Redesigning a minibinder against a Methanobrevibacter single-stranded DNA-binding protein

The starting design is a 79-residue helical minibinder that lies across the strands of a single-stranded DNA-binding protein from Methanobrevibacter sp. Every structure and outcome described here is a computational prediction, judged at the binding interface, and none is a measurement.

Target sequence: MGNINNIVLEGNLTAAAILSRWTDGTPYCRFTIANNESYKNQDGQWQDITSFIDCQVKGAYAEAMAKHLLKGRHVTVTGRIKQNRWTDDQQQKHSAIYIKVNEISLAPGSFTPKTETPDAGPVTGPEPTENFDDLDAGIPF

Starting design: DEIIAKAKRLIERVQNSKLTYAQVEEIYRQAQALDAEYHALNGPDDDDGDDPAQQLINMLFNLINRAFAEAMKREAESQ

Computed backbone of the complex, before any changes:
Amino acid sequence: MGNINNIVLEGNLTAAAILSRWTDGTPYCRFTIANNESYKNQDGQWQDITSFIDCQVKGAYAEAMAKHLLKGRHVTVTGRIKQNRWTDDQQQKHSAIYIKVNEISLAPGSFTPKTETPDAGPVTGPEPTENFDDLDAGIPF
Amino acid sequence: DEIIAKAKRLIERVQNSKLTYAQVEEIYRQAQALDAEYHALNGPDDDDGDDPAQQLINMLFNLINRAFAEAMKREAESQ
């Protein structure tokens, strides 16, 4: 099909993903990321808008990533927007979107001390590339 | 049909209460377990989503995500 469908979205998991499997053994994860935007309003006060976005990933990639998809983990997902449609018991029609995930990045943005100093104090030697003991996610919500 | 009944109960819980964020998290975990239970009984489906159980599970996740936003907003306003 010819149309472009690509999305990049950053956020934090609301709960740990659970790895499940279809009857044919295909791995599958479903998770929600909270995407927060902050802006200063006309009164000089910061306001937040948080969106909770459903994400689904399948296959060997889902199995490989599931152990990293912990509650509060900061991730960037890439994928395609898909739409679910349904009709409820009251004959009302509904739709919602989700991201069919192609790639999940656990990029360094998940931990930024308040200084974010670029000072050049580059990591020397012992800095592990990932600090999983720091699950503070950096997001107050 | 047992999955359908479980999904309907979770939908009622998320619609009928002013839930705390932690309570929404609990319902979310139960929804994840229900989704896994559905997968254990079914093969990968097409993107059609015509199965009534799958439709209710998808509705449940969307309602839970709305409840997350509502709970977060209420708790932020009280702080």

The binder uses its second and third helices and the loop between them. On helix 2, its Y28 hydrogen bonds to the target's T32, while E25 and D35 form salt bridges with the target's K71 and R30. The end of that helix and the loop wrap around the target's W22 and T23. Helix 3 runs from the target's W86 to its F52 and T50.

Step 1 is M59→Y, in helix 3, where the methionine packs against the target's W86. The variant outperforms the starting design in silico and becomes the current lead. The tyrosine keeps W86 and also reaches the target's H94. Nearby, binder N58 gains hydrogen bonds to the target's Q56 and N84, and binder N62 gains one to the backbone of target I97, although binder F68 loses touch with target T14. A flat ring probably suits these aromatic neighbours and helps seat the helix.

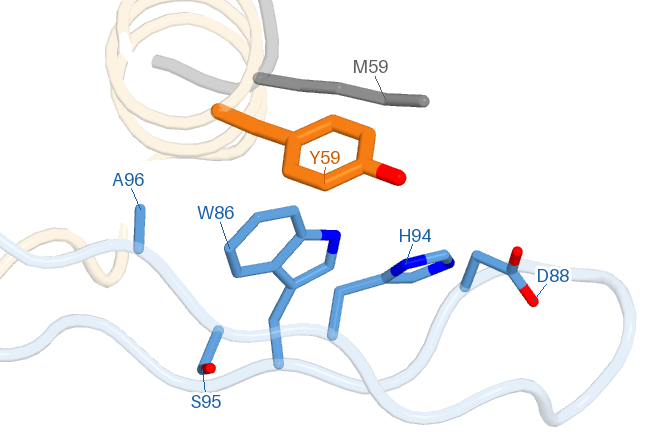
M59→Y near the target's W86 and H94, with the old side chain in gray, the new one in orange and target residues in blue. Each close-up shows one of several predicted models, with close polar atoms joined by dashes; the discussion ignores those that don't recur across predictions.

Step 2 combines E25→Q + N65→Y. Binder E25 pairs with the target's K71, and N65, in helix 3, hydrogen bonds to the target's T32 while packing on T32 and F52. In silico, the pair underperforms the current lead by a wide margin and is dropped. No reliable binding pose emerges. Losing a charge pair and crowding a small polar site are both plausible causes, which this step cannot separate.

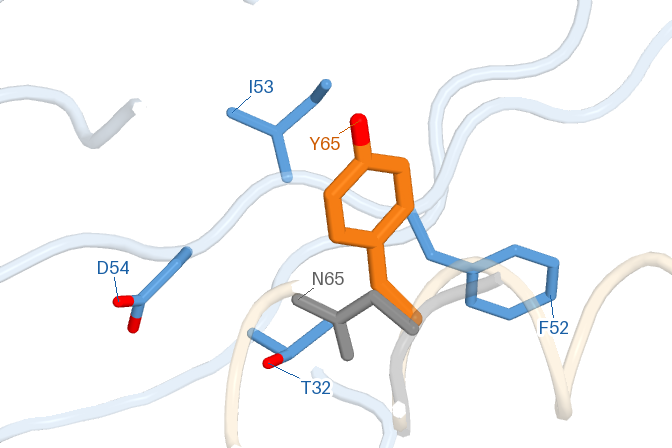
N65→Y, overlaid on the earlier design's pose, near the target's T32 and F52.

Step 3 makes Y21→R + E25→K in helix 2, replacing a tyrosine that rests on the target's F52 and the glutamate that pairs with its K71. This variant underperforms severely in silico, so the current lead stands. The prediction again cannot place the binder with confidence. Positive charges near K71 may repel it, and an aromatic contact may be missed, but neither substitution is tested alone.

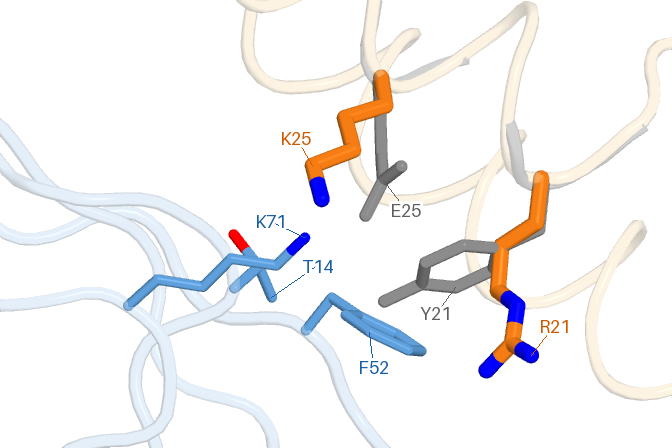
Y21→R + E25→K, overlaid on the earlier design's pose, with the target's T14, F52 and K71.

Step 4, F68→A, removes a helix 3 ring that lies against the target's F52. The result is about level with the current lead, which is retained. Alanine still touches F52, suggesting that the large ring contributes little on a patch that other binder residues also cover.

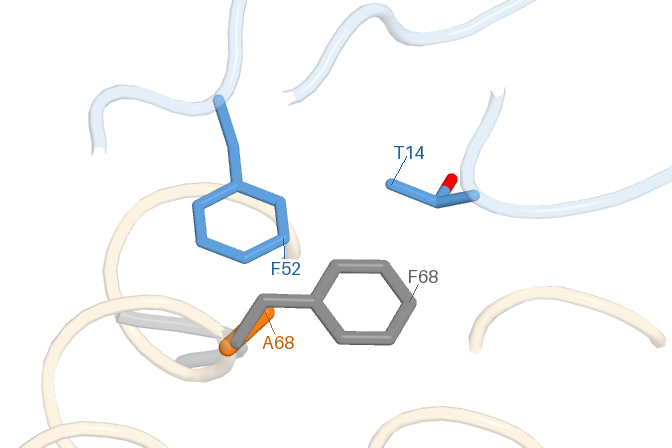
F68→A beside the target's T14 and F52.

Step 5 is N65→Q, lengthening the amide that hydrogen bonds to the target's T32 and packs on T32 and F52. It heavily underperforms in silico and is set aside. Glutamine retains only F52. Binder N62 also loses its bond to the target's I97 backbone, while binder F68 regains target T14. Since the amide chemistry is unchanged, the likely problem is reach: an extra methylene carries the group out of position for T32.

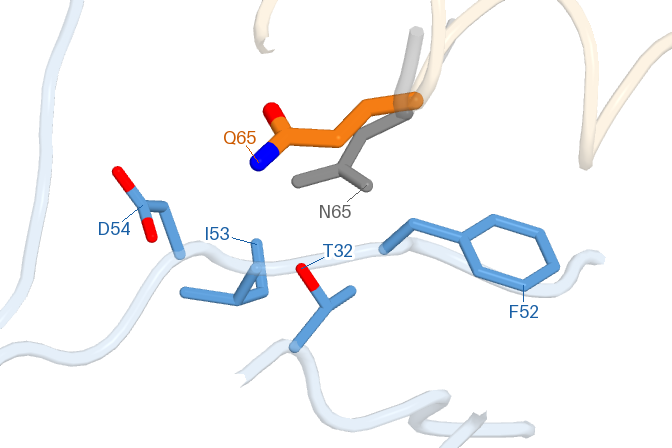
N65→Q with the target's T32, F52, I53 and D54.

In step 6, P44→A replaces a loop proline that packs on the target's W22 and D24. Performance is essentially unchanged, and the proline stays. Alanine touches the target's W22 and T26, while binder D47 picks up packing on W22 and a salt bridge to the target's K58. The loop seems able to rearrange its contacts without net benefit.

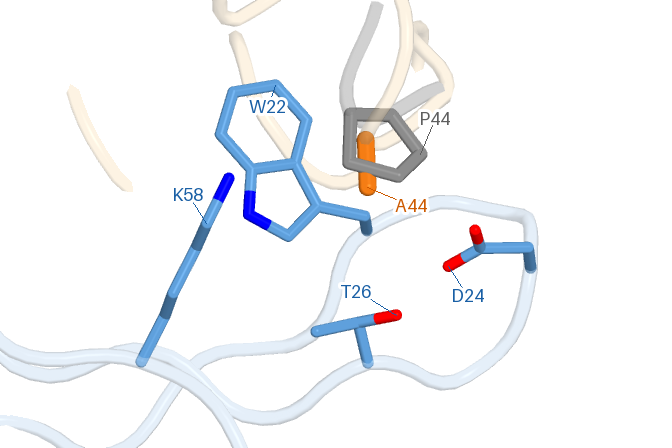
P44→A among the target's W22, D24, T26 and K58.

Step 7, D48→H, alters a loop aspartate that has no steady contact with the target in the current lead. The variant underperforms in silico and is not kept. Histidine makes no steady contact either. Elsewhere, binder N58 and N62 lose their bonds to the target's N84 and I97, and binder F68 touches target T14. The local contacts do not explain the result, though an indirect effect of loop shape or lost negative charge is possible.

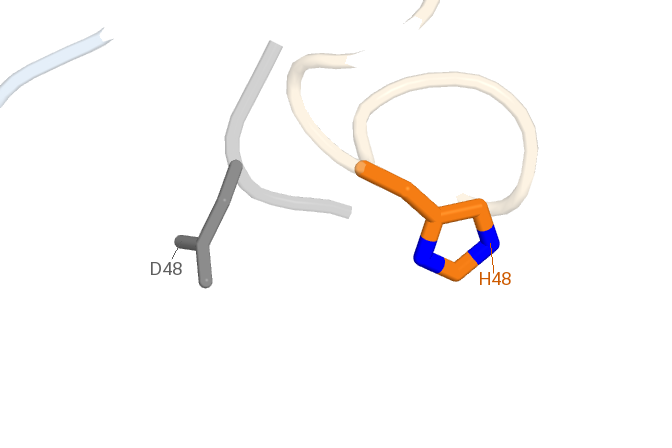
D48→H, with the old binder overlaid on the new pose and no target residue close enough to draw.

Step 8 tries F68→Y, adding a hydroxyl to the ring that rests on the target's F52. The variant roughly matches the current lead and does not replace it. Tyrosine contacts both T14 and F52 of the target. Together with the alanine result, this suggests that side-chain size matters little here.

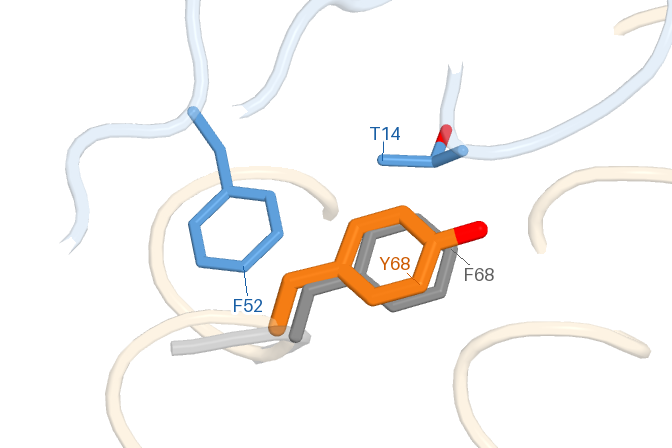
F68→Y next to the target's T14 and F52.

Step 9 is N65→K, at the asparagine that bonds to the target's T32 and leans on its F52. Lysine underperforms sharply in silico, leaving the current lead in place. Like glutamine, it keeps F52 but loses T32. Binder N58 and N62 give up their bonds to the target's Q56 and I97, and new packing of binder E25 and F68 on target K71 and T14 does not compensate. A longer side chain apparently cannot reproduce the fit of asparagine, whether charged or neutral.

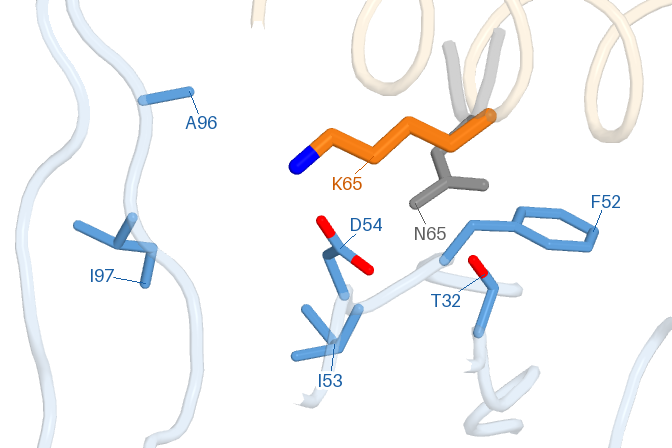
N65→K with target residues including T32, F52 and I97.

Step 10 pairs G43→S + F68→M. The loop glycine hydrogen bonds through its backbone to the target's T23, and the phenylalanine packs on the target's F52. There is no appreciable change in silico, and neither substitution is adopted. Serine preserves the backbone bond, and methionine touches the target's T14 and F52. Both positions appear tolerant, probably because these contacts demand no particular side chain.

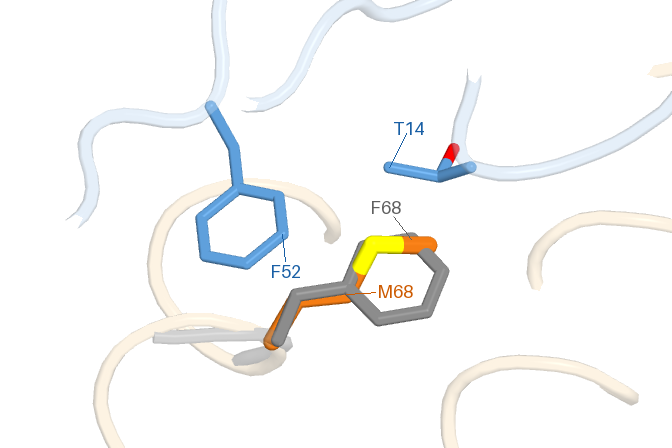
F68→M, one of the paired substitutions, beside the target's T14 and F52.

Step 11 introduces Q55→R + A76→R at opposite ends of helix 3. The glutamine packs on the target's W86, and the alanine has no steady target contact. The pair outperforms the current lead in silico and takes its place, with Y59 carried along. Binder R55 packs on the target's N84 as well as W86, R76 hydrogen bonds to the target's T50, and binder D35 adds packing on target R30. Arginine can lie along an aromatic ring or donate hydrogen bonds at a distance, so the gain may come from extending the interface at both ends. The share due to each substitution is unknown.

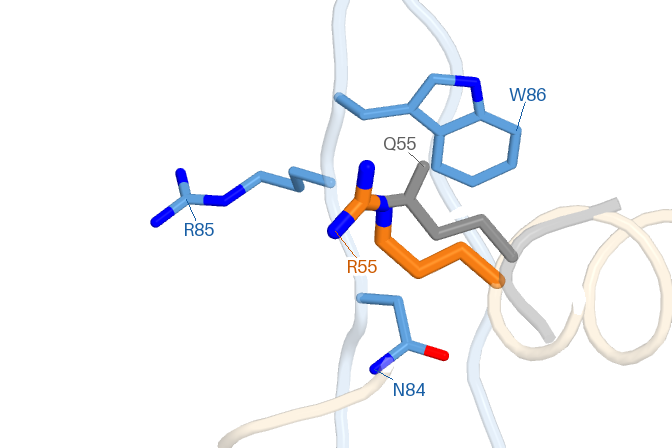
Q55→R alongside the target's N84, R85 and W86.

Step 12 is N42→A, in the loop, where asparagine packs on the target's W22 and bonds through its backbone to the target's T23. The variant is on a par with the current lead, which keeps N42. Alanine reproduces all of these contacts, implying that the main chain does most of the work.

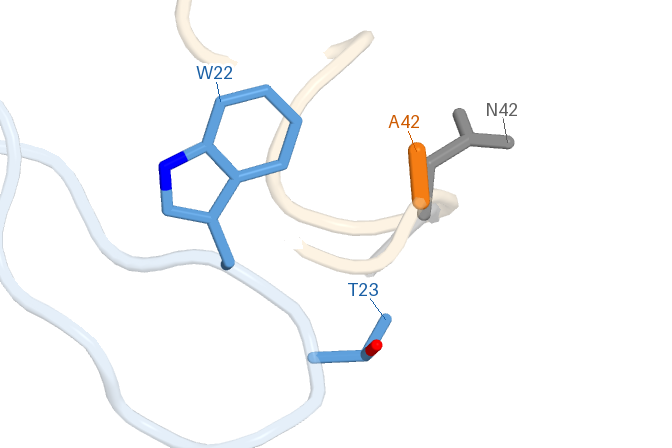
N42→A against the target's W22 and T23.

Step 13 combines Q32→F + I57→D. Binder Q32, in helix 2, hydrogen bonds to the backbone of the target's A16 and packs on its I18, while I57, in helix 3, only grazes the target's R30. The combination underperforms in silico and is discarded. Phenylalanine packs on I18 and R30 but cannot bond to A16, and aspartate forms a salt bridge with R30. Meanwhile, binder D35 loses its packing on R30, and binder H39 its bond to target S20. The lost interactions may outweigh the new ones, although neither substitution can be blamed individually.

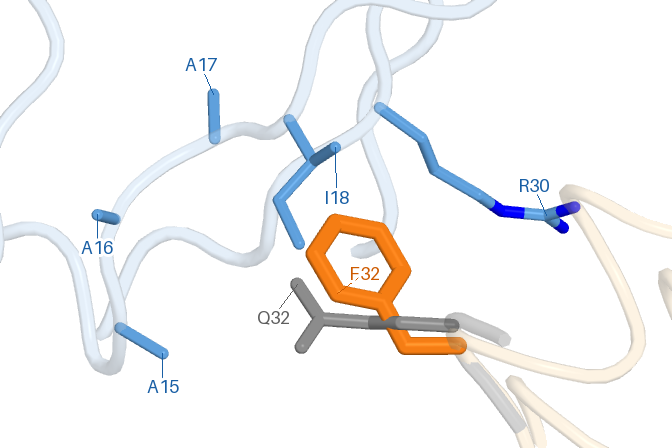
Q32→F near the target's A16, I18 and R30.

Step 14 applies P44→A to the arginine-bearing lead, in which the proline still packs on the target's W22 and D24. The two designs perform about equally, and the current lead is unchanged. This time alanine contacts only W22, so the D24 contact again looks dispensable.

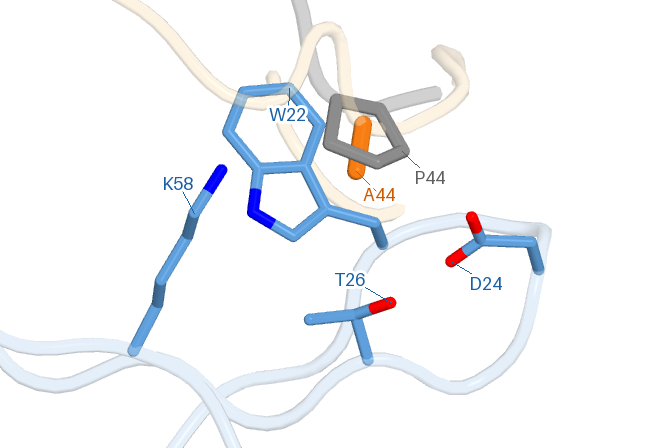
P44→A with the target's W22, D24, T26 and K58.

Step 15, A36→Q, enlarges a helix 2 residue that just brushes the target's S20. It makes little difference in silico and is not carried forward. Glutamine packs on S20 without a hydrogen bond, and such light contact with a small polar residue probably offers little.

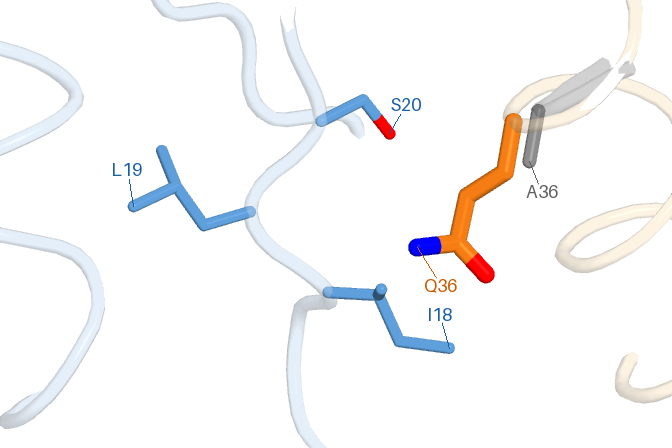
A36→Q by the target's I18, L19 and S20.

Step 16 is G43→M, at the loop glycine whose backbone bonds to the target's T23. The outcome is again about even, so glycine remains. Methionine keeps the bond and adds packing on the target's T23 and D24. As with serine, the preserved backbone bond seems to count for more than the side chain.

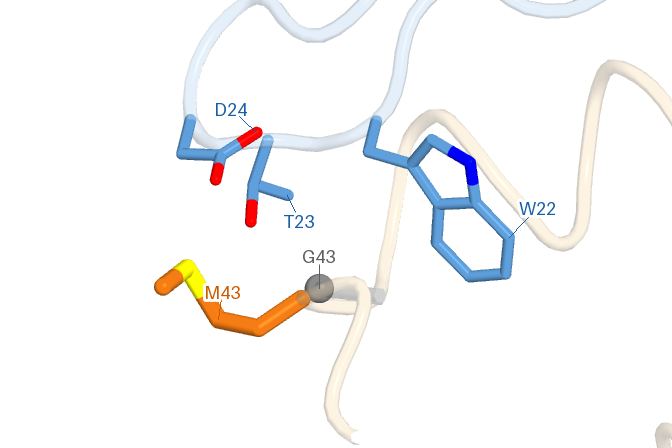
G43→M near the target's W22, T23 and D24.

Step 17 makes N65→Y alone, replacing the asparagine that bonds to the target's T32 and packs on T32 and F52. The variant greatly underperforms the current lead in silico and is rejected. Tyrosine keeps F52 but loses T32, while binder Y21 and D35 lose their packing on the target's F52 and R30. Every replacement tested alone here is larger than asparagine and forfeits T32, which points to a tight geometric requirement. This substitution could account for the drop in step 2, so the effect of E25→Q remains open.

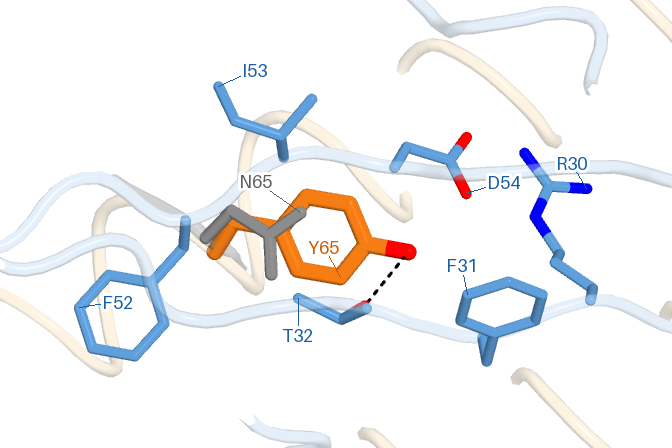
N65→Y among target residues including R30, T32 and F52.

The best design overall is the one from step 11, carrying Q55→R + M59→Y + A76→R. It outperforms the starting design in silico, and its interface is predicted with confidence.

Final design: DEIIAKAKRLIERVQNSKLTYAQVEEIYRQAQALDAEYHALNGPDDDDGDDPAQRLINYLFNLINRAFAEAMKRERESQ

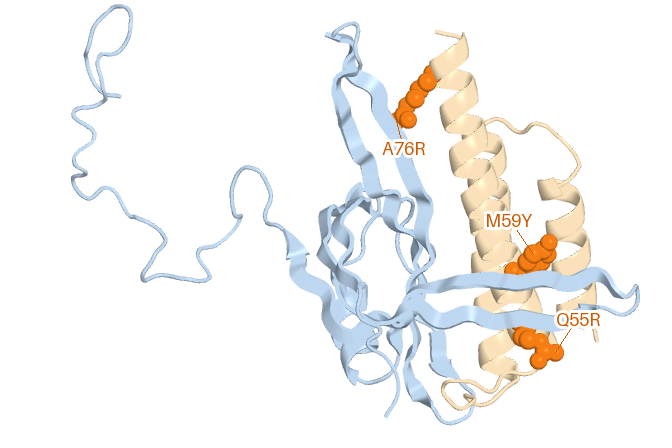
The whole final complex, with the target in pale blue, the binder in pale orange and the side chains that differ from the start as orange spheres.

The predictions favor a binder that meets the target's T32 with a short, precisely placed polar group. Asparagine at binder position 65 fills this role alongside binder Y28, and glutamine, lysine and tyrosine are all to be avoided at 65. At the target's W86 and H94, they favor an aromatic residue at binder position 59, where tyrosine also hydrogen bonds to H94 in the final model. Arginines at binder positions 55 and 76 are favored as a pair, reaching the target's N84, W86 and T50.

The modelled interface also sets acidic residues against the target's basic ones: binder E25 with K71, D35 with R30, D47 with R80 and K100, and D48 with K82. Of these, only D48 is changed alone, and histidine is disfavored. Binder Y21, E25, Q32 and I57 are prudent to keep, though the evidence comes only from paired substitutions. Binder positions 36, 42, 43, 44 and 68 accept the side chains tried, with the loop's backbone bonds to the target's T23 intact. Extra bulk at such tolerant sites brings no predicted gain, so the predictions favor preserving the central hydrogen bonds while extending helix 3's contacts around them.